Designing a nanobody against an Acinetobacter GIY-YIG nuclease

A tryptophan flanked by two glutamates marks one strand of the target, a GIY-YIG nuclease family protein from Acinetobacter. The strand continues through a run of mostly hydrophobic residues.

Target sequence: MKIKGCKRQSFLDQAVQNGGQPIFYLIKCWDKEETFYKLGITVNNILTRYGTVKAMPYEWEILLELPDTAEAVYDLEVKFKTEMQDYHYKPKISFNGSTTECYTELSEALQKLIQ

Starting nanobody: QVQLVESGGGLVQPGGSLRLSCAASGSNISYRPIGWYRQAPGKQRELVAHIEVLGETYYADSVKGRFTISRDNAKNTVYLQMNSLKPEDTAVYYCNELRLRSRGGREYLVGSNESWGQGTQVTVSS

Computed backbone of the complex, before any changes:
């Protein structure tokens, strides 16, 4: 049985250990057959940013990068995943994050941020 | 639709300076790269400087060392400080939000607004 909160604390610890800038991000992804959105968080420098999208088997466009504290970006990701849970989508081609971080629609709050 | 309003242009002598402002409403400019473009009569619009979300700046060779882009997140405004102005800098200057996107395995910065603002005219003349 997992102890509640381990994922959150693990990310916070990684952010301190790595010393990078935490970022919440949103990416639009598509090919000839499907279009969807991917969101996530990362502790990055410029290399990590390009690494996040470097292995993407779809065309992509970065819609948002929101730098903040590790606590804030983690909580923001949880918030938006909860708001969009009914839009969850599993793309046909697998990649890192494709099972749990992709959606067909954005919540109203997230749409306002990227306007 | 994001509204970006350019200001600060004018007539200046060669060697002079101007500071352009790009004020945003309806969106937070700290979440995307912001670029300054210029368009001289009869020429295509060109990107002259941009600033990344984390503050790294980039410049076209023609303006390196003379122009400085900066961002004030509290004022939701991006500035272009233009020093040592030359007649070749005469143009209408525009700002736009940028997005990094893929195409066929290559990466491009594209203007994210479909509509450009009115711009601000910079004229460098003796």
């Amino acid at each position: 049985m997992k102890i509640k909160g381990c994922k959150r604390q693990s990310f916070l610890d990684q952010a301190v250990q790595n010393g990078g800038q935490p970022i919440f991000y949103l990416i639009k992804c598509w090919d000839k057959e499907e279009t969807f959105y991917k969101l996530g968080i990362t502790v990055n420098n410029i290399l990590t940013r390009y690494g996040t999208v470097k292995a993407m088997p779809y065309e992509w466009e970065i819609l948002l990068e929101l730098p903040d504290t590790a606590e804030a970006v983690y909580d923001l990701e949880v918030k938006f995943k909860t708001e969009m849970q009914d839009y969850h989508y599993k793309p046909k081609i697998s990649f890192n994050g494709s099972t749990t971080e992709c959606y067909t629609e954005l919540s109203e709050a997230l749409q306002k941020l990227i306007q | 639709q994001v509204q970006l309003v350019e200001s600060g242009g004018g007539l200046v002598q060669p060697g002079g300076s101007l500071r352009l402002s790009c004020a945003a409403s309806g969106s937070n400019i700290s979440y995307r790269p912001i670029g300054w473009y210029r368009q001289a009569p009869g020429k295509q619009r060109e990107l002259v400087a941009h600033i990344e979300v984390l503050g790294e700046t980039y410049y076209a060779d023609s303006v390196k060392g003379r122009f400085t882009i900066s961002r004030d997140n509290a004022k939701n405004t991006v500035y272009l400080q233009m020093n040592s102005l030359k007649p070749e800098d005469t143009a209408v200057y525009y700002c736009n939000e940028l997005r990094l996107r893929s195409r066929g395995g290559r990466e491009y910065l594209v203007g994210s607004n479909e509509s450009w603002g009115q711009g601000t005219q910079v004229t460098v003349s003796s």

Nothing here has been measured at the bench: the structures and all effects on binding are computed. Residues are numbered sequentially along each chain, not by an antibody scheme.

At the start, the binder's CDR3 loop lies along target residues Glu59 to Leu63, which include that tryptophan, Trp60. CDR1 meets the next part of the strand and the target's C-terminal end, while CDR2 sits around target Pro67. Each step makes its swaps in the template, the best binder so far.

Step 1. What does Tyr31→Leu/Arg103→Ser do, given that Tyr31 in CDR1 rests on target Leu64, Leu66 and Leu113 and shares a backbone hydrogen bond with Glu65, while the backbone of Arg103 in CDR3 bonds to target Glu59? The pair is predicted to weaken binding. Ser103 hydrogen-bonds to target Glu59, but Leu31 only grazes the strand. A leucine probably covers this hydrophobic patch less well than an aromatic ring.

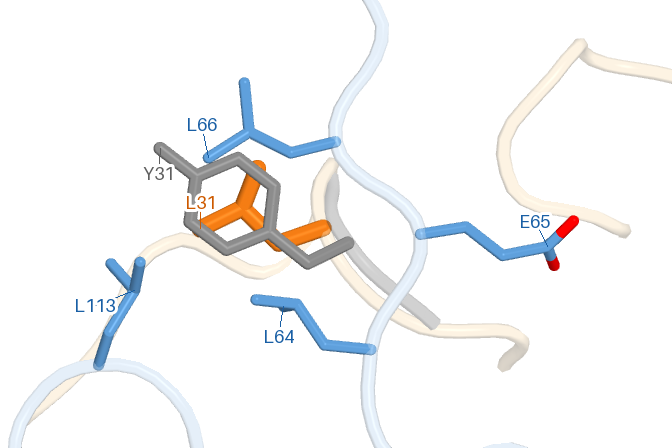
Tyr31→Leu, with the old side chain in gray, the new one in orange, and target Leu64, Glu65, Leu66 and Leu113 in blue. Here and below, any dashes link polar atoms that lie close in one sampled model; the text counts only contacts that most of the models share.

Step 2. Arg101 in CDR3 lies against target Glu61, and Arg103 has its backbone bond to target Glu59, so how does Arg101→Phe/Arg103→Lys fare? It comes out behind in the prediction. Both new residues keep those contacts, but binder Arg99 stops packing against target Glu61 and Leu63. Removing a positive charge beside two glutamates may be the cost.

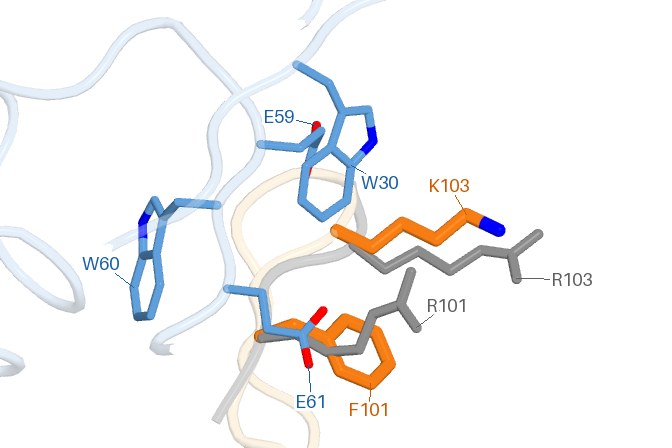
Arg101→Phe/Arg103→Lys beside target Trp30, Glu59, Trp60 and Glu61.

Step 3. What follows from Arg32→Lys/Ser102→Gly, when Arg32 in CDR1 hydrogen-bonds to the target backbone at Leu63 and Ile114, and Ser102 in CDR3 bonds to target Glu59 and Trp60 and leans on the latter? The change is predicted to be beneficial, and this design becomes the template. Lys32 bonds to the target backbone at Ile114 and Gln115, while Gly102 keeps only the backbone pairing with target Trp60. Binder Arg103 now packs against target Glu59. Lysine may suit the end of the target chain, or glycine may let CDR3 settle against the strand, but the two effects are not separated.

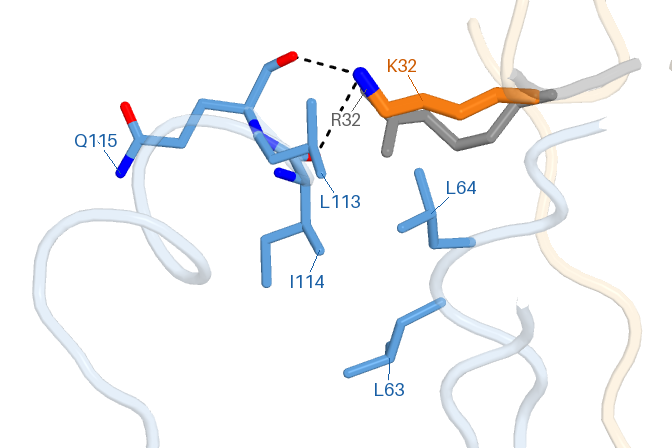
Arg32→Lys among target Leu63, Leu64, Leu113, Ile114 and Gln115.

Step 4. In CDR3, Leu100 touches target Tyr50 and Trp60 and pairs its backbone with Ile62, while Gly102 pairs with target Trp60, so what comes of Leu100→Val/Gly102→Asp? It is predicted to be strongly deleterious. The binder can no longer be placed with confidence, leaving no contacts to read. Plausibly, valine is too short for the aromatic surface, or aspartate is repelled by the nearby target glutamates.

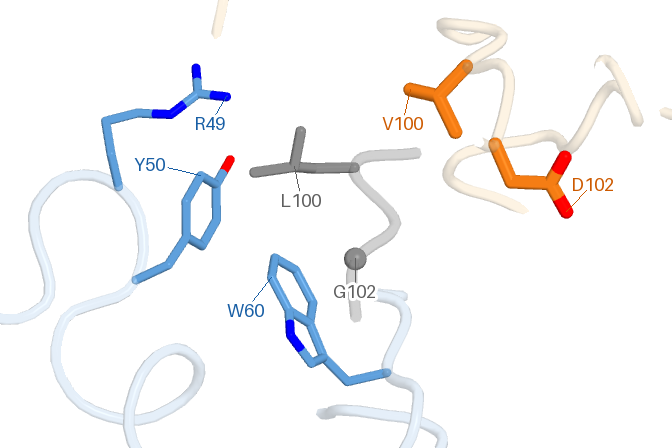
Leu100→Val/Gly102→Asp laid onto the earlier design's pose, with target Arg49, Tyr50 and Trp60.

Step 5. How does Val53→Ile/Arg101→Lys compare, where the binder's Val53 in CDR2 sits on target Glu65 and Pro67, and Arg101 touches target Trp30 and forms a salt bridge with Glu61? The variant falls behind in the prediction. Ile53 keeps the same partners, whereas Lys101 retains only packing against target Glu61. Binder Ser27 and Tyr31 each lose a hydrogen bond too. Arginine's broad, flat tip may serve a ring and an acid at once better than lysine can.

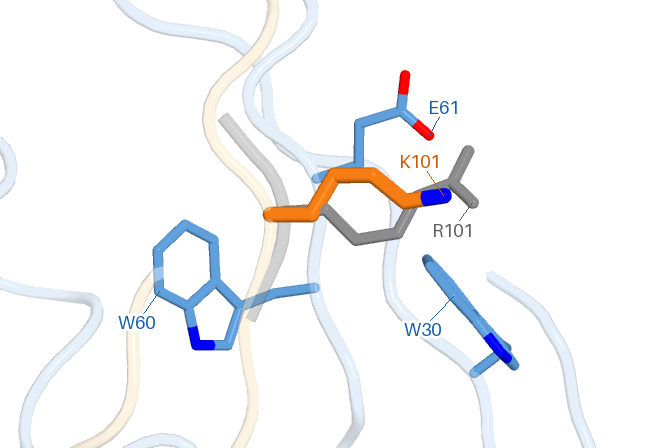
Arg101→Lys near target Trp30, Trp60 and Glu61.

Step 6. With Ser30 in CDR1 just brushing target Glu65, and Lys32 bonded to the target backbone at Ile114 and Gln115, what is the effect of Ser30→Asn/Lys32→Leu? Binding is predicted to weaken. Asn30 stays marginal, Leu32 only skims target Ile62 to Leu64, and binder Ser27 loses its bond to target Gln115. The likely reason is that a leucine side chain cannot donate hydrogen bonds to the target's tail.

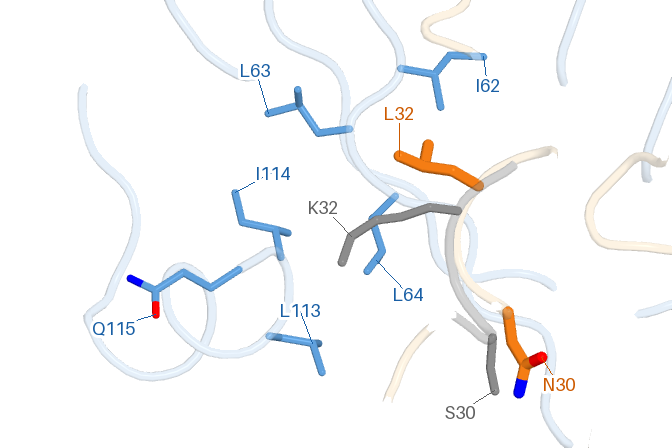
Ser30→Asn/Lys32→Leu with target Ile62 to Leu64 and Leu113 to Gln115.

Step 7. Leu100 and Glu107 in CDR3 both lie against target Tyr50 and Trp60, so what happens with Leu100→Tyr/Glu107→Tyr? The pair is predicted to strengthen binding and is carried into the template. Both tyrosines rest on target Leu47 and Trp60, and Tyr100 keeps the backbone pairing with target Ile62. The rings probably cover this hydrophobic surface more fully, enough to outweigh a lost salt bridge between binder Glu52 and target Arg49.

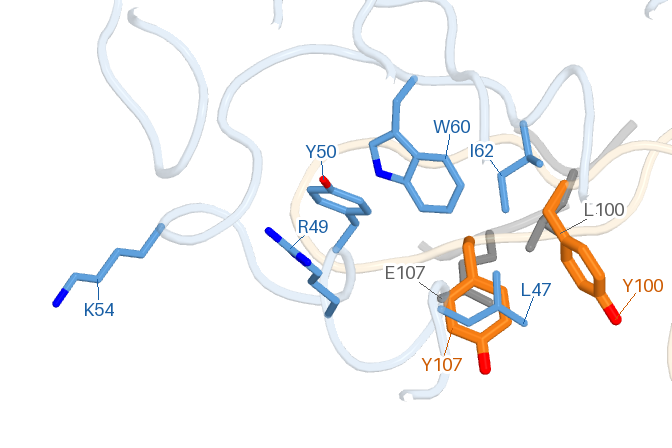
Leu100→Tyr/Glu107→Tyr with target Leu47, Arg49, Tyr50, Trp60 and Ile62.

Step 8. What does Gly102→Ser/Arg103→Pro bring, when Gly102 pairs with the backbone of target Trp60 and Arg103 forms a salt bridge with target Glu59? It comes out far behind in the prediction. Ser102 keeps the pairing and adds packing, but Pro103 has no lasting contact. The binder shifts, and its Ser27 and Lys32 release target Gln115. Proline removes a charge and restricts the backbone, either of which could unsettle the loop, although serine may share the blame.

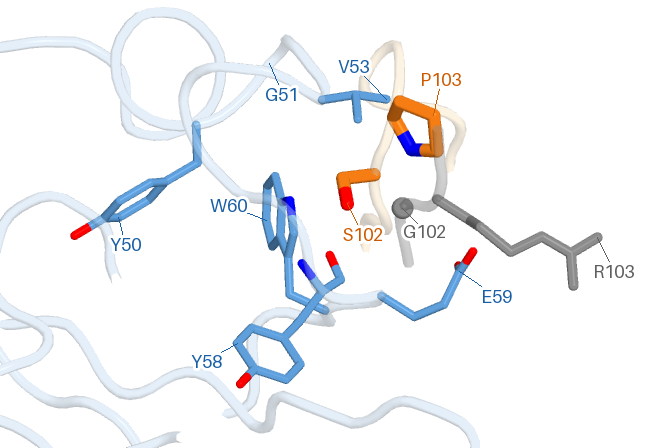
Gly102→Ser/Arg103→Pro near target Tyr50, Tyr58, Glu59 and Trp60.

Step 9. Given that Arg101 touches target Trp30 and pairs its charge with Glu61, and Gly102 meets target Trp60 through the backbone alone, where does Arg101→His/Gly102→Val land? It is predicted to be deleterious. His101 stays on target Trp30 but trades the salt bridge for a hydrogen bond to Glu59. Val102 presses on target Trp60, which binder Tyr107 leaves. The lost charge may matter, and a side chain at position 102 may compete for the tryptophan.

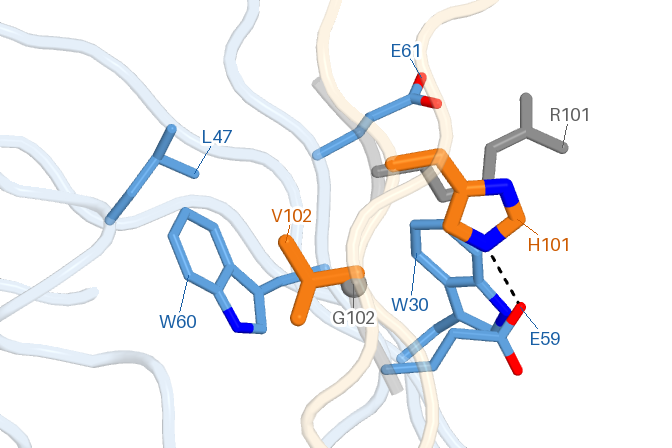
Arg101→His/Gly102→Val with target Trp30, Leu47, Glu59, Trp60 and Glu61.

Step 10. In CDR3, Gly104 lightly touches the target's Val53 and Gly105 skims target Gly51 to Val53, so what results from Gly104→Met/Gly105→Met? The swaps are predicted to weaken binding greatly. Neither methionine finds a stable partner, and distant contacts go, including the backbone bond from binder Tyr31 to target Glu65. The glycines may allow a turn that larger residues make difficult.

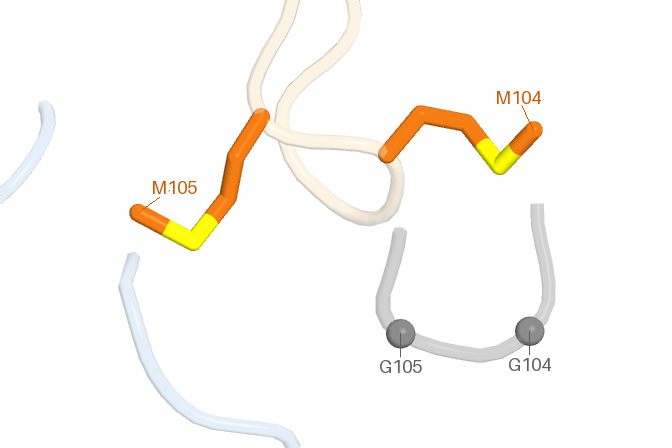
Gly104→Met/Gly105→Met, with the old binder laid onto the new pose and no target residue close enough to be drawn.

Step 11. How does the template respond to Tyr31→Lys/Tyr107→Lys, where Tyr31 covers target Leu64 to Leu66 and Tyr107 covers target Leu47 and Trp60? This design comes out behind in the prediction. Lys31 reaches only target Leu66 and loses the backbone bond to Glu65, while Lys107 keeps only target Trp60. Both bonds to target Gln115 also disappear. A flexible, charged chain is probably a poor substitute for a ring on these leucines.

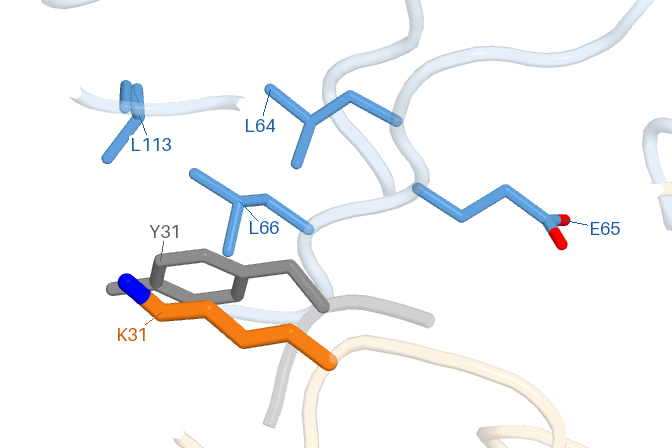
Tyr31→Lys beside target Leu64, Glu65, Leu66 and Leu113.

Step 12. Tyr100 rests on target Leu47 and Trp60, while Arg106 in CDR3 has no consistent partner, so what does Tyr100→Leu/Arg106→Gly do? The prediction is for weaker binding. Leu100 touches target Leu47 and Ile62 but not Trp60, and Gly106 merely grazes target Gly51 and Trp60. Reduced coverage of the tryptophan is a plausible cause, though a looser loop could contribute.

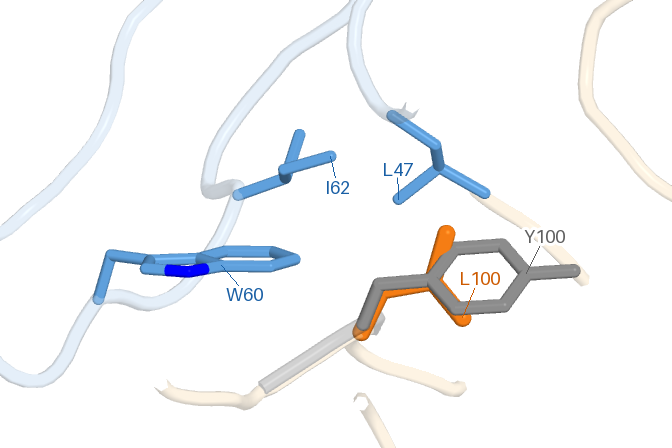
Tyr100→Leu against target Leu47, Trp60 and Ile62.

Step 13. What about Tyr100→Leu/Gly102→Ala, which alters both a ring lying on target Trp60 and the glycine paired with its backbone? The combination is predicted to be deleterious. Leu100 again misses target Trp60, and as Ala102 moves against that residue, binder Tyr107 loses contact with it. Two setbacks sharing Tyr100→Leu suggest that the ring matters, though neither isolates it.

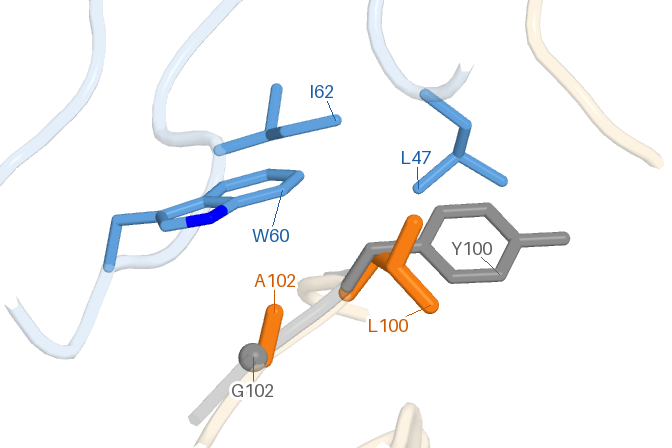
Tyr100→Leu/Gly102→Ala with target Leu47, Trp60 and Ile62.

Step 14. With Arg103 in a salt bridge to target Glu59, and Tyr107 on target Leu47 and Trp60, how does Arg103→Gln/Tyr107→Lys turn out? It is predicted to be roughly neutral, and the template stays as it is. Gln103 gives up the salt bridge, but both new residues keep the old packing partners. Long side chains may be enough at these positions, which points to Tyr31→Lys as the likelier problem in step 11.

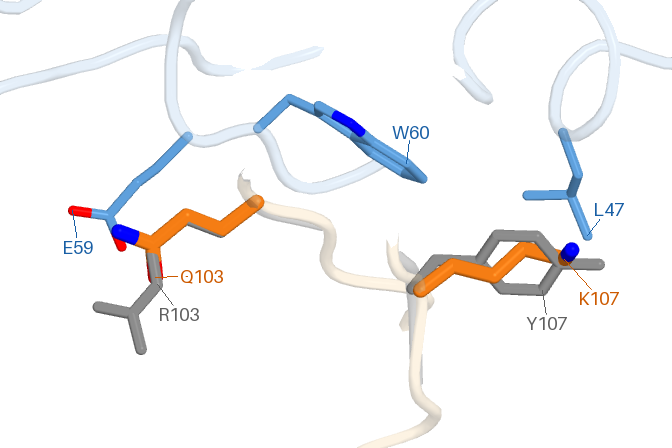
Arg103→Gln/Tyr107→Lys beside target Leu47, Glu59 and Trp60.

Step 15. What is the outcome of Tyr31→Leu/Arg99→Asn, when Tyr31 spans target Leu64 to Leu66 and Arg99 in CDR3 forms a salt bridge with target Glu61? In the prediction, it comes out behind. Leu31 holds both target leucines and the backbone bond to Glu65, yet binder Ser27 and Lys32 lose target Gln115. Asn99 replaces the salt bridge with a hydrogen bond. The tyrosine may help position the rest of CDR1, and the missing charge may add to the loss.

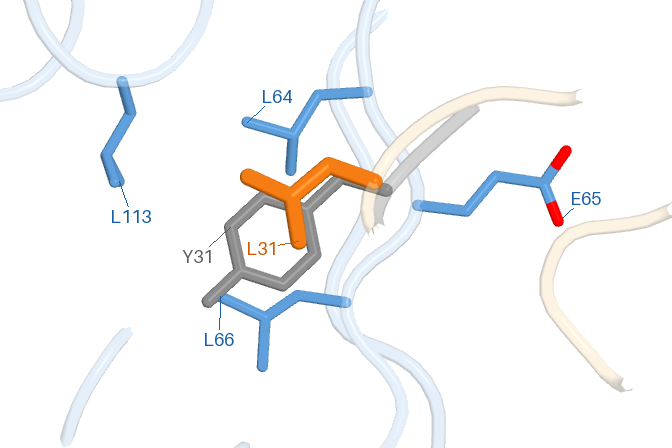
Tyr31→Leu among target Leu64, Glu65, Leu66 and Leu113.

Step 16. Arg99 packs and pairs its charge with target Glu61, and Gly104 brushes the target's Val53, so what follows from Arg99→Lys/Gly104→Ile? The pair is predicted to weaken binding. Lys99 preserves both interactions and Ile104 makes no lasting contact, so the contacts do not explain the result. As in step 10, replacing a glycine may strain the loop.

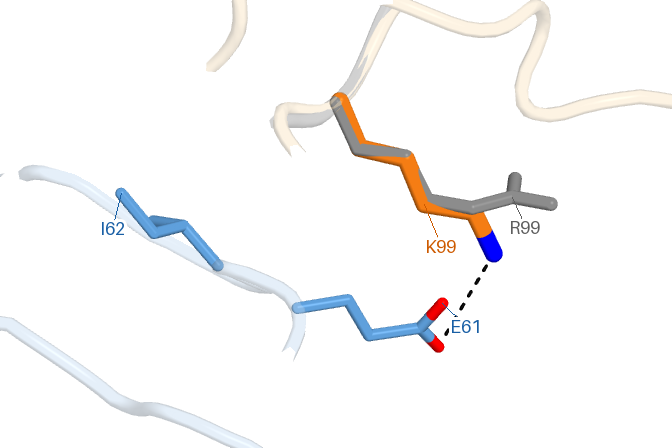
Arg99→Lys next to target Glu61 and Ile62.

The best design overall is the template from step 7, carrying Arg32→Lys/Leu100→Tyr/Ser102→Gly/Glu107→Tyr. It comes out far ahead of the starting nanobody in the prediction, and its interface is modelled with confidence.

Final sequence: QVQLVESGGGLVQPGGSLRLSCAASGSNISYKPIGWYRQAPGKQRELVAHIEVLGETYYADSVKGRFTISRDNAKNTVYLQMNSLKPEDTAVYYCNELRYRGRGGRYYLVGSNESWGQGTQVTVSS

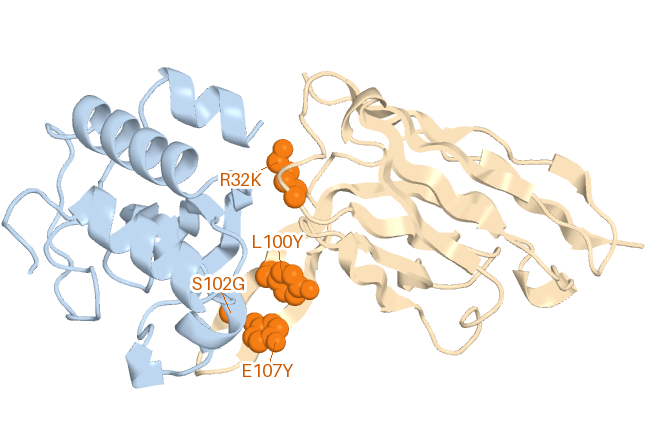
The whole final complex, with the target in pale blue, the binder in pale orange and the side chains that differ from the start as orange spheres.

Because every step makes two swaps, preferences at single positions remain inferences. The predictions favor a binder that pairs its backbone with the target strand, through Gly102 to target Trp60, Tyr100 to target Ile62 and Tyr31 to target Glu65. They favor aromatic rings on the two hydrophobic patches: binder position 31 over target Leu64 and Leu66, and position 100 over target Leu47 and Trp60. They also favor a positive charge at binder position 99 and arginine at 101, both facing target Glu61, and lysine at 32 for the target's C-terminal backbone. In CDR2, hydrophobic Val53 and Leu54 cover target Pro67.

Binder positions 103 and 107 look more tolerant, accepting glutamine and lysine together. The predictions disfavor designs that put proline at 103, leucine at 32, any side chain tried at 102, or bulky residues in place of the glycines at 104 and 105.